Scientist: A phenylalanine sits in a loop of this site, with arginines close by. The target is a YlxR domain-containing protein from an Actinomycetes bacterium, and the binder is a helical miniprotein.

Target: MPIPIRSCIACRKRENYSELLRVVRVGNQVLPDEDHRKFGRGAWLHRNCFDLAKERRSFQRAFRTDESLSMEPLEKFLNN

Starting binder: QNYTLDEVIELLKDKLSDEALRYFKILQKLEVYFDDEEKLADAVEKKSKEIKRLLLEGKQKEAFKVLAEFVDKNKHLLQ

Here is the predicted structure of the unmutated complex.
């Protein structure tokens, strides 16, 4: 079974998915899914691409929404 | 409240059989492994929402039937 390859939603580089953080939208919040235990549409990004993702509205595009999304849970996770 | 399926499973875990929990783990693997396979990701998302709705309505037997059918159809994709 091949190793899954994902594109970072911010920089668009293709990586082995183990190099990326999975995030999931729940309501209006974007949550980290480090253990791959959250059901829902996932998006994948480099941990150091968080600011680029915000700048490019990468989360809105990945989750196909114009709604305001709170990145606070993800930001807290990344800053710890 | 916008609970995810994993949150509903956690709320109901004492009432769910070990067999049901094993099937949910397989569904979780299908979700994560095929995140970027649009057609399959759509199917998993729709099925997960159906199962969640059934659980929230107290229809656990029906939820398990739907879960088992979907997992049995697709689990070969994980080998």
């Amino acid at each position: 079974m091949p190793i899954p390859i994902r594109s970072c939603i911010a920089c668009r580089k293709r990586e082995n998915y183990s190099e990326l953080l999975r995030v999931v939208r729940v309501g209006n919040q974007v949550l980290p899914d480090e253990d791959h235990r959250k059901f829902g549409r996932g998006a994948w990004l480099h941990r150091n691409c968080f600011d680029l993702a915000k700048e490019r509205r990468s989360f809105q595009r990945a989750f196909r929404t114009d709604e305001s999304l709170s990145m606070e849970p993800l930001e807290k996770f990344l800053n710890n | 409240q916008n609970y995810t399926l994993d949150e509903v499973i956690e709320l109901l875990k004492d009432k769910l059989s070990d067999e049901a929990l094993r099937y949910f783990k397989i569904l979780q693997k299908l979700e994560v492994y095929f995140d970027d396979e649009e057609k399959l990701a759509d199917a998993v998302e729709k099925k997960s929402k159906e199962i969640k709705r059934l659980l929230l309505e107290g229809k656990q037997k029906e939820a398990f039937k739907v879960l088992a059918e979907f997992v049995d159809k697709n689990k070969h994709l994980l080998q």

Colleague: That is the target's Phe39, which the binder's first two helices surround, while acidic binder residues face target Arg6, Arg22, Arg41 and Arg64. All the complexes here are models, so every outcome is a prediction rather than a measurement.

Scientist: Each step mutates the template, the best binder so far. What do D35L and E45G do?

Colleague: They are predicted to be strongly deleterious. Loop residue Asp35 forms a salt bridge with target Arg22 and a hydrogen bond with Trp44, while Glu45 in helix 3 pairs with target Arg41. Leucine and glycine can supply neither kind of bond, and the variant cannot be placed reliably.

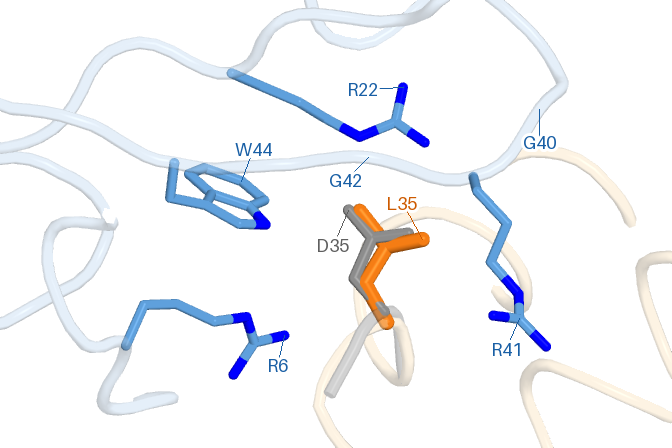
D35L overlaid on the template's pose near target Arg22 and Trp44, with the old side chain gray, the new one orange and target residues blue. In every panel, a dashed line is a polar contact in that particular model; the text counts only contacts that most of the models share.

Scientist: What about Y33M, D35E and K39E?

Colleague: These are expected to enhance affinity, and become the template. Met33 in helix 2 gives up tyrosine's hydrogen bond to the target's Pro2 backbone, but keeps Met1, Pro4 and Arg6 and reaches Tyr17. A flexible, nonpolar chain may suit that patch. Glu35 retains target Arg22 and Trp44 and bonds to the Gly42 backbone. Binder position 39 makes no lasting contact, and no mutation can be credited alone.

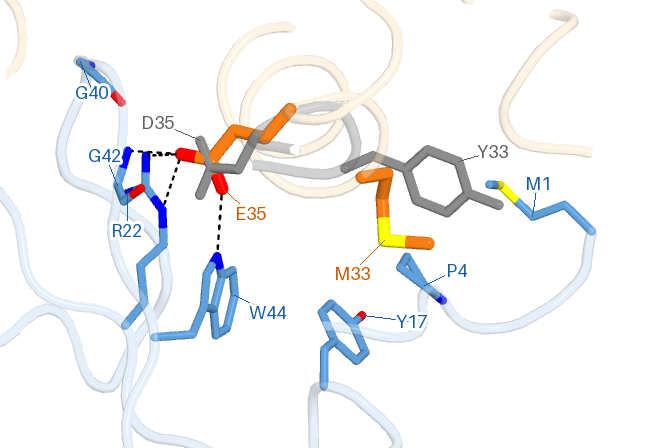
D35E and Y33M with target Met1, Pro4, Tyr17, Arg22 and Trp44.

Scientist: And F24L, A41M and V44Y?

Colleague: A large drop in affinity is expected, with no dependable pose. Binder Phe24 only grazes target Phe39, and Ala41 and Val44 have no persistent partners, so the contacts don't explain it.

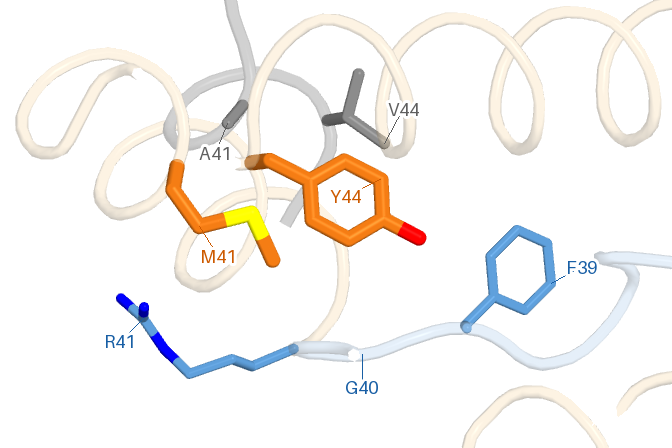
A41M and V44Y near target Phe39, Gly40 and Arg41.

Scientist: How do L5V, E35T and E45F fare?

Colleague: They are predicted to be highly deleterious, leaving the pose uncertain. Valine shortens a helix 1 side chain resting against target Phe39, and threonine removes the charge facing target Arg22. Either could matter; binder Glu45 has no stable contact to lose in this template.

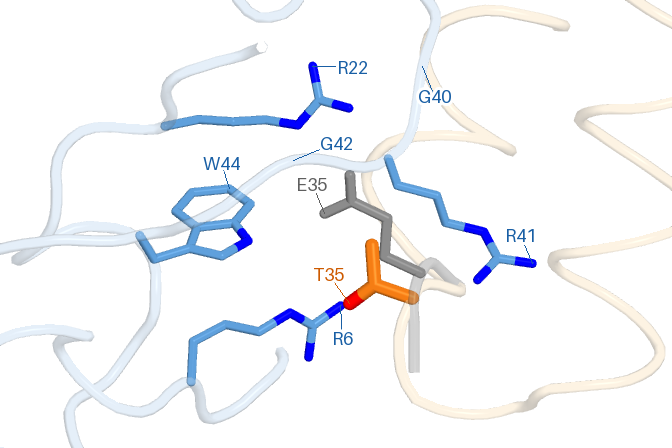
E35T overlaid on the template's pose near target Arg22, Gly42 and Trp44.

Scientist: What follows from D6N with F24L?

Colleague: The pair is expected to reduce affinity sharply, and no reliable complex emerges. Asparagine cannot reproduce binder Asp6's salt bridge with target Lys38. However, F24L has now appeared in two such variants, so shrinking that aromatic residue may also contribute.

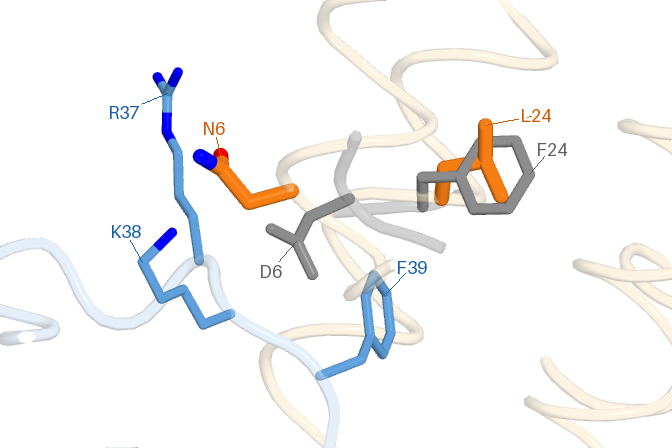
D6N and F24L overlaid on the template's pose near target Arg37, Lys38 and Phe39.

Scientist: Suppose we take A41L, E45W and L78M.

Colleague: That is predicted to be very deleterious, with the binder's position unresolved. Of the original residues, only Leu78 even brushes the target, at Met1. Lost contacts offer little explanation, though extra bulk on helix 3 might crowd target Arg41.

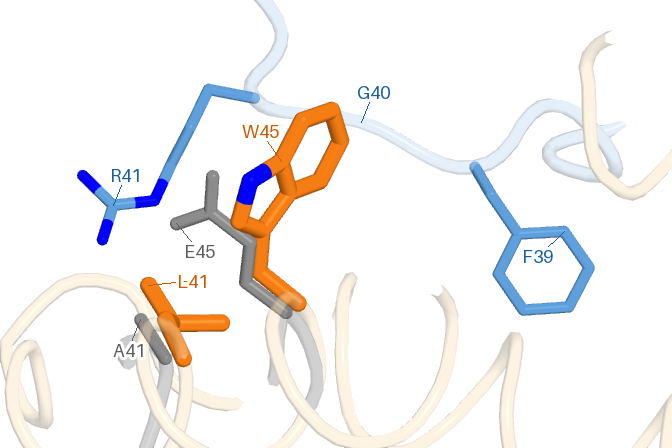
E45W and A41L overlaid on the template's pose near target Phe39, Gly40 and Arg41.

Scientist: What of E31V, M33F and F34E in helix 2?

Colleague: They are expected to reduce affinity greatly, and the pose is doubtful. Valine cannot make Glu31's bonds to target Arg22 and the Gly40 backbone. Meanwhile a rigid ring replaces Met33, and a charge replaces Phe34 against target Met1. Their effects can't be separated.

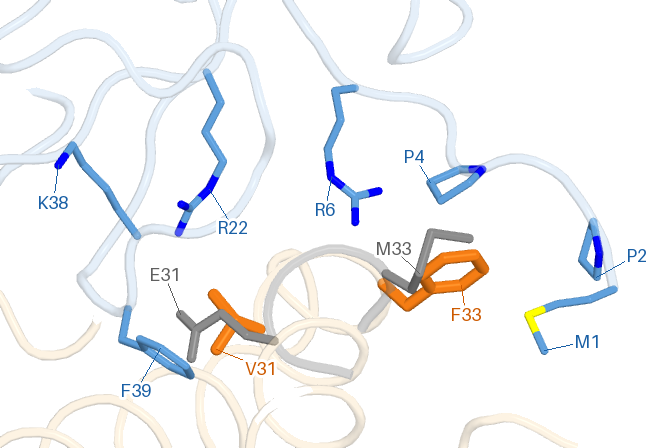
M33F and E31V with target Met1, Pro4, Arg6, Arg22 and Phe39.

Scientist: And V8A, E37D and L40F?

Colleague: This set is predicted to be beneficial and is carried forward. None of these positions holds a contact before or after, so the effect is presumably indirect. Binder Glu38 and Ala41 now engage target Arg41, and Glu35 settles against target Gly42, although Asp6 loses its salt bridge to target Lys38.

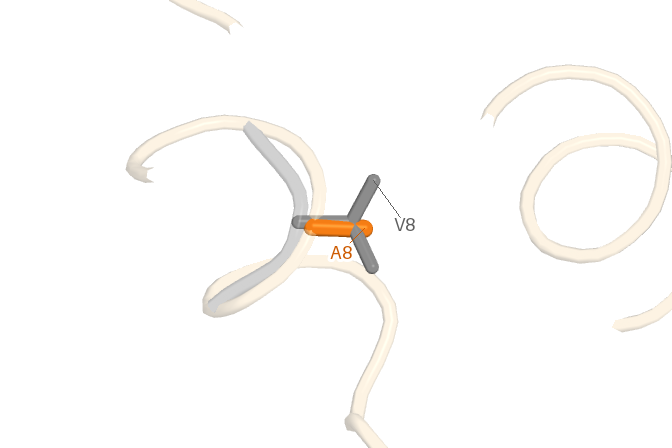
V8A, with no target residue close enough to draw.

Scientist: What happens with L27I, E35Q and D36M?

Colleague: Expected affinity is much reduced, and the binder finds no clear placement. The loop loses the charges that pair Glu35 with target Arg22 and Asp36 with target Arg6, a plausible cause. Isoleucine also reshapes a side chain lying against target Phe39.

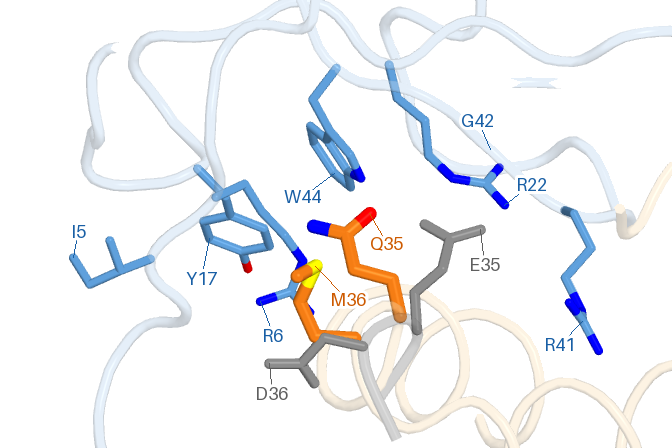
E35Q and D36M overlaid on the template's pose near target Arg6, Arg22 and Trp44.

Scientist: How about E31Q and E35D?

Colleague: They are expected to enhance affinity, giving a new template. Gln31 trades a salt bridge with target Arg22 for simple contact, keeps Phe39 and Gly40, and adds a hydrogen bond to the Lys38 backbone. Unlike a carboxylate, its amide can donate to backbone carbonyls. The restored Asp35 lets go of target Gly42 but keeps the Arg22 salt bridge and nestles against Trp44, still hydrogen-bonded. Perhaps one acid suffices for that arginine.

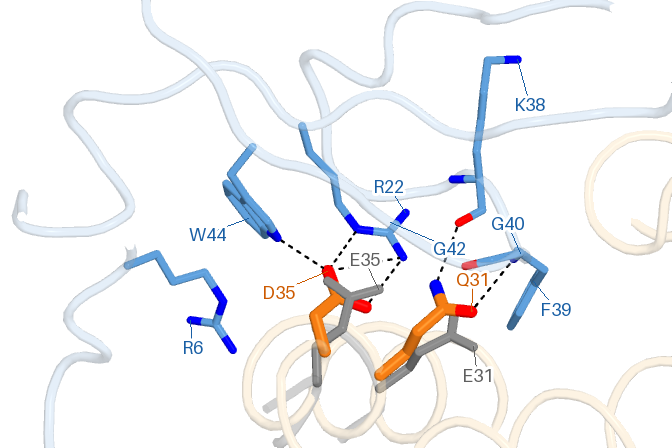
E35D and E31Q with target Arg22, Lys38, Phe39, Gly40 and Trp44.

Scientist: Next, M33I and L78W?

Colleague: The prediction is deleterious. Ile33 keeps target Met1 and the backbone bond to Arg6 but loses Pro4 and Tyr17, suggesting that a branched chain lacks methionine's reach. In helix 4, Trp78 only skims target Met1, where leucine sits snugly.

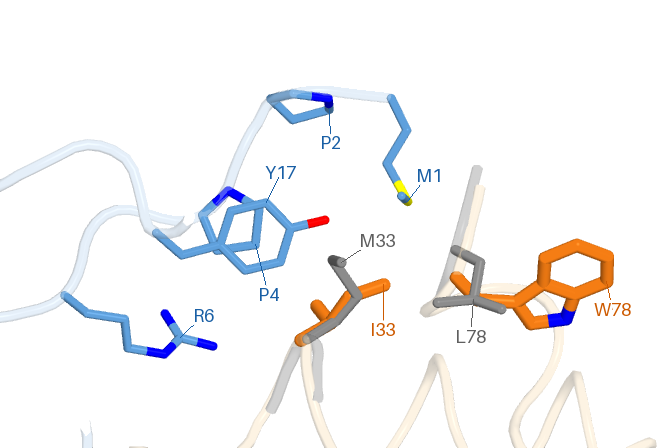
M33I and L78W with target Met1, Pro4, Arg6 and Tyr17.

Scientist: What do I9G, L27M and D42S give?

Colleague: They are expected to reduce affinity substantially. Met27 still meets target Phe39, but Gly9 leaves the ring, and Ser42 loses the salt bridge to target Arg41. Binder Asp6 also loses its backbone bond to target Phe39, perhaps because glycine loosens helix 1. A new contact from binder Ser48 to the ring doesn't appear to compensate.

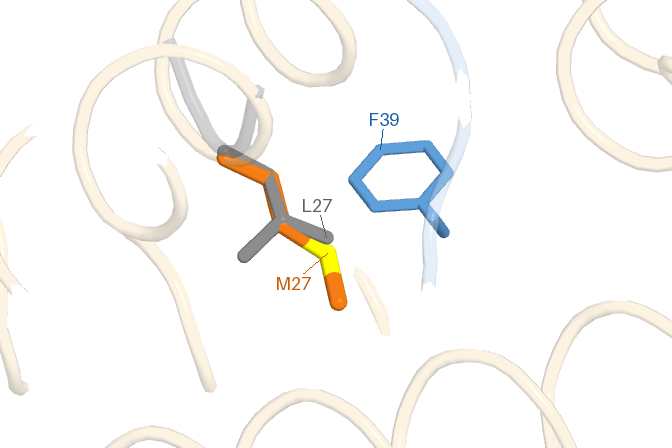
L27M beside target Phe39.

Scientist: And D6Q, D36A and L78V?

Colleague: These are predicted to be markedly deleterious. In this template Asp6 pairs with target Lys38 and bonds to the Phe39 backbone; the longer, neutral glutamine does neither. Ala36 forfeits the salt bridge to target Arg6. Val78 still touches target Met1, so the lost acids are likelier causes.

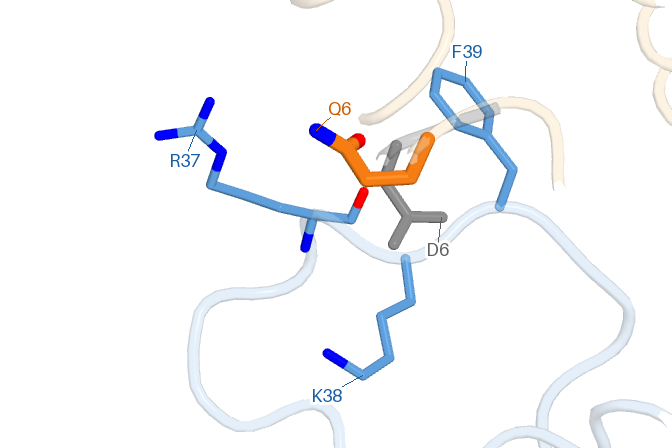
D6Q near target Arg37, Lys38 and Phe39.

Scientist: What if D6N is paired with Q31G?

Colleague: That is expected to reduce affinity. Asn6 bonds to the target's Arg37 and Phe39 backbone but loses Lys38, while Gly31 gives up all of glutamine's contacts. Since a pose survives here, D6N alone probably doesn't explain its earlier result with F24L, although the template has changed.

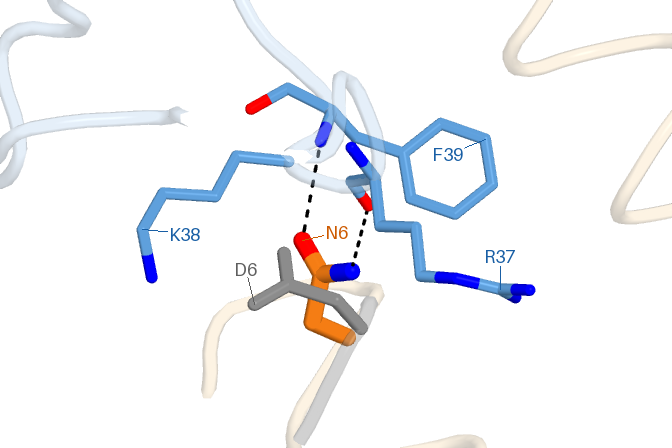
D6N near target Arg37, Lys38 and Phe39.

Scientist: How do D6G, S48T and L78F compare?

Colleague: They are predicted to be strongly deleterious. Gly6 loses the salt bridge and hydrogen bond and scarcely reaches target Phe39. Thr48 makes firmer contact with that ring, and Phe78 retains target Met1, so suspicion falls on position 6.

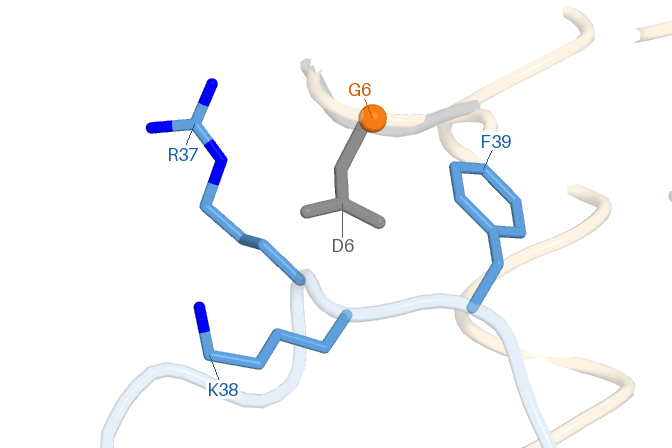
D6G near target Arg37, Lys38 and Phe39.

Scientist: What about L5K, M33K and Q79I?

Colleague: A steep reduction in affinity is expected. The pose shifts, Lys5 leaves target Phe39, and Lys33 keeps only its backbone bond to target Arg6. Both put charge into nonpolar contacts, and positive charge probably suits this basic site poorly. Ile79 loses just a marginal contact with target Met1.

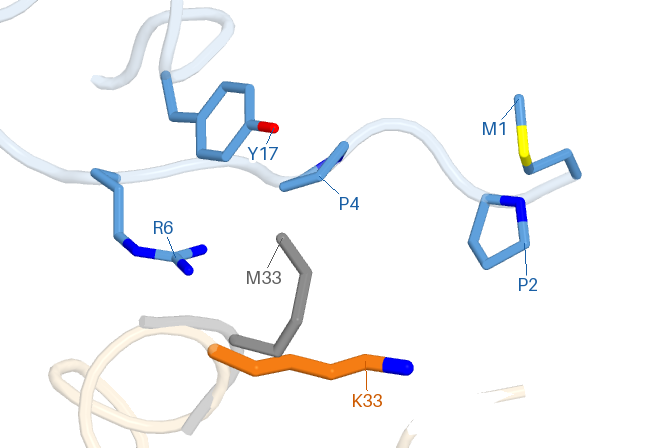
M33K with target Met1, Pro4, Arg6 and Tyr17.

Scientist: And Q28K, F34W and Q79W?

Colleague: The combination is predicted to be severely deleterious, though the mutated residues' contacts don't show why. Lys28 keeps glutamine's contacts with target Arg37 and Phe39, and both tryptophans stay peripheral. Repulsion from Arg37 is possible. Elsewhere, Gln31 slips from target Arg22 and Met33 from target Tyr17.

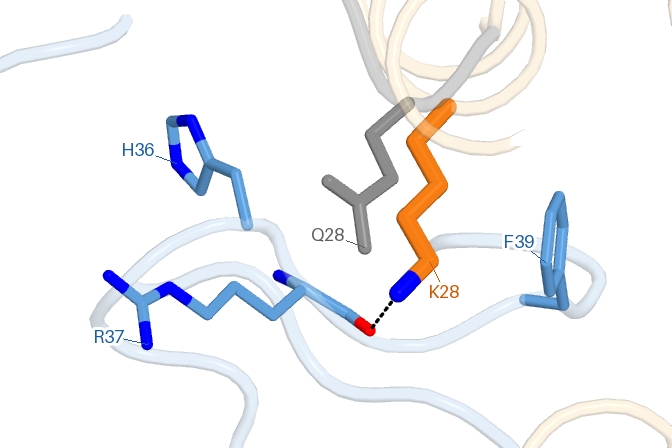
Q28K with target His36, Arg37 and Phe39.

Scientist: What comes of K29E, M33E and F34W?

Colleague: They are expected to reduce affinity considerably. Glu33, like lysine, keeps the backbone bond to target Arg6 but abandons Met1, Pro4 and Tyr17, suggesting that the patch disfavors either charge. Position 29 stays off the interface and 34 at its edge, though F34W recurs and could contribute.

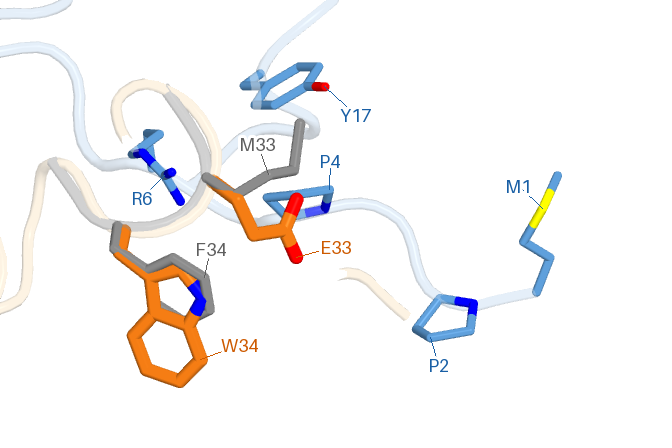
M33E and F34W with target Met1, Pro4, Arg6 and Tyr17.

Scientist: Which design comes out best overall?

Colleague: The template from the E31Q and E35D step. It carries V8A, E31Q, Y33M, E37D, K39E and L40F, with Asp35 restored. Its interface is modeled with confidence, and it is expected to enhance affinity greatly over the start.

Final binder: QNYTLDEAIELLKDKLSDEALRYFKILQKLQVMFDDDEEFADAVEKKSKEIKRLLLEGKQKEAFKVLAEFVDKNKHLLQ

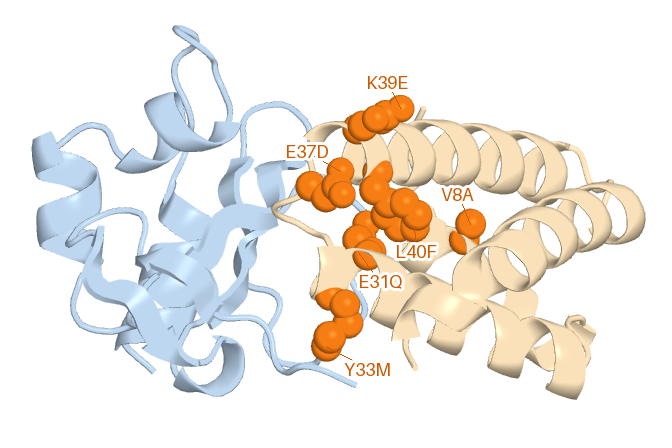
The final complex, with the target pale blue, the binder pale orange and side chains that differ from the start as orange spheres.

Scientist: So what does this target want from a binder?

Colleague: The predictions favor nonpolar Leu5, Ile9 and Leu27 around target Phe39, with Asp6, Gln28 and Gln31 bonding to that loop's backbone. Binder Val32 and Met33 hold target Arg6 through backbone bonds, with flexible methionine covering target Met1, Pro4 and Tyr17. The target's arginines call for acids: aspartate or glutamate at 35 for Arg22, Asp36 for Arg6, Glu38 for Arg41 and Arg64, and Asp42 for Arg41. Because the mutations come in groups, the cautions are inferences: avoid neutralizing binder positions 6, 35 and 36, putting charge at 5 or 33, introducing glycine at the interface, or adding bulk at 41 and 45.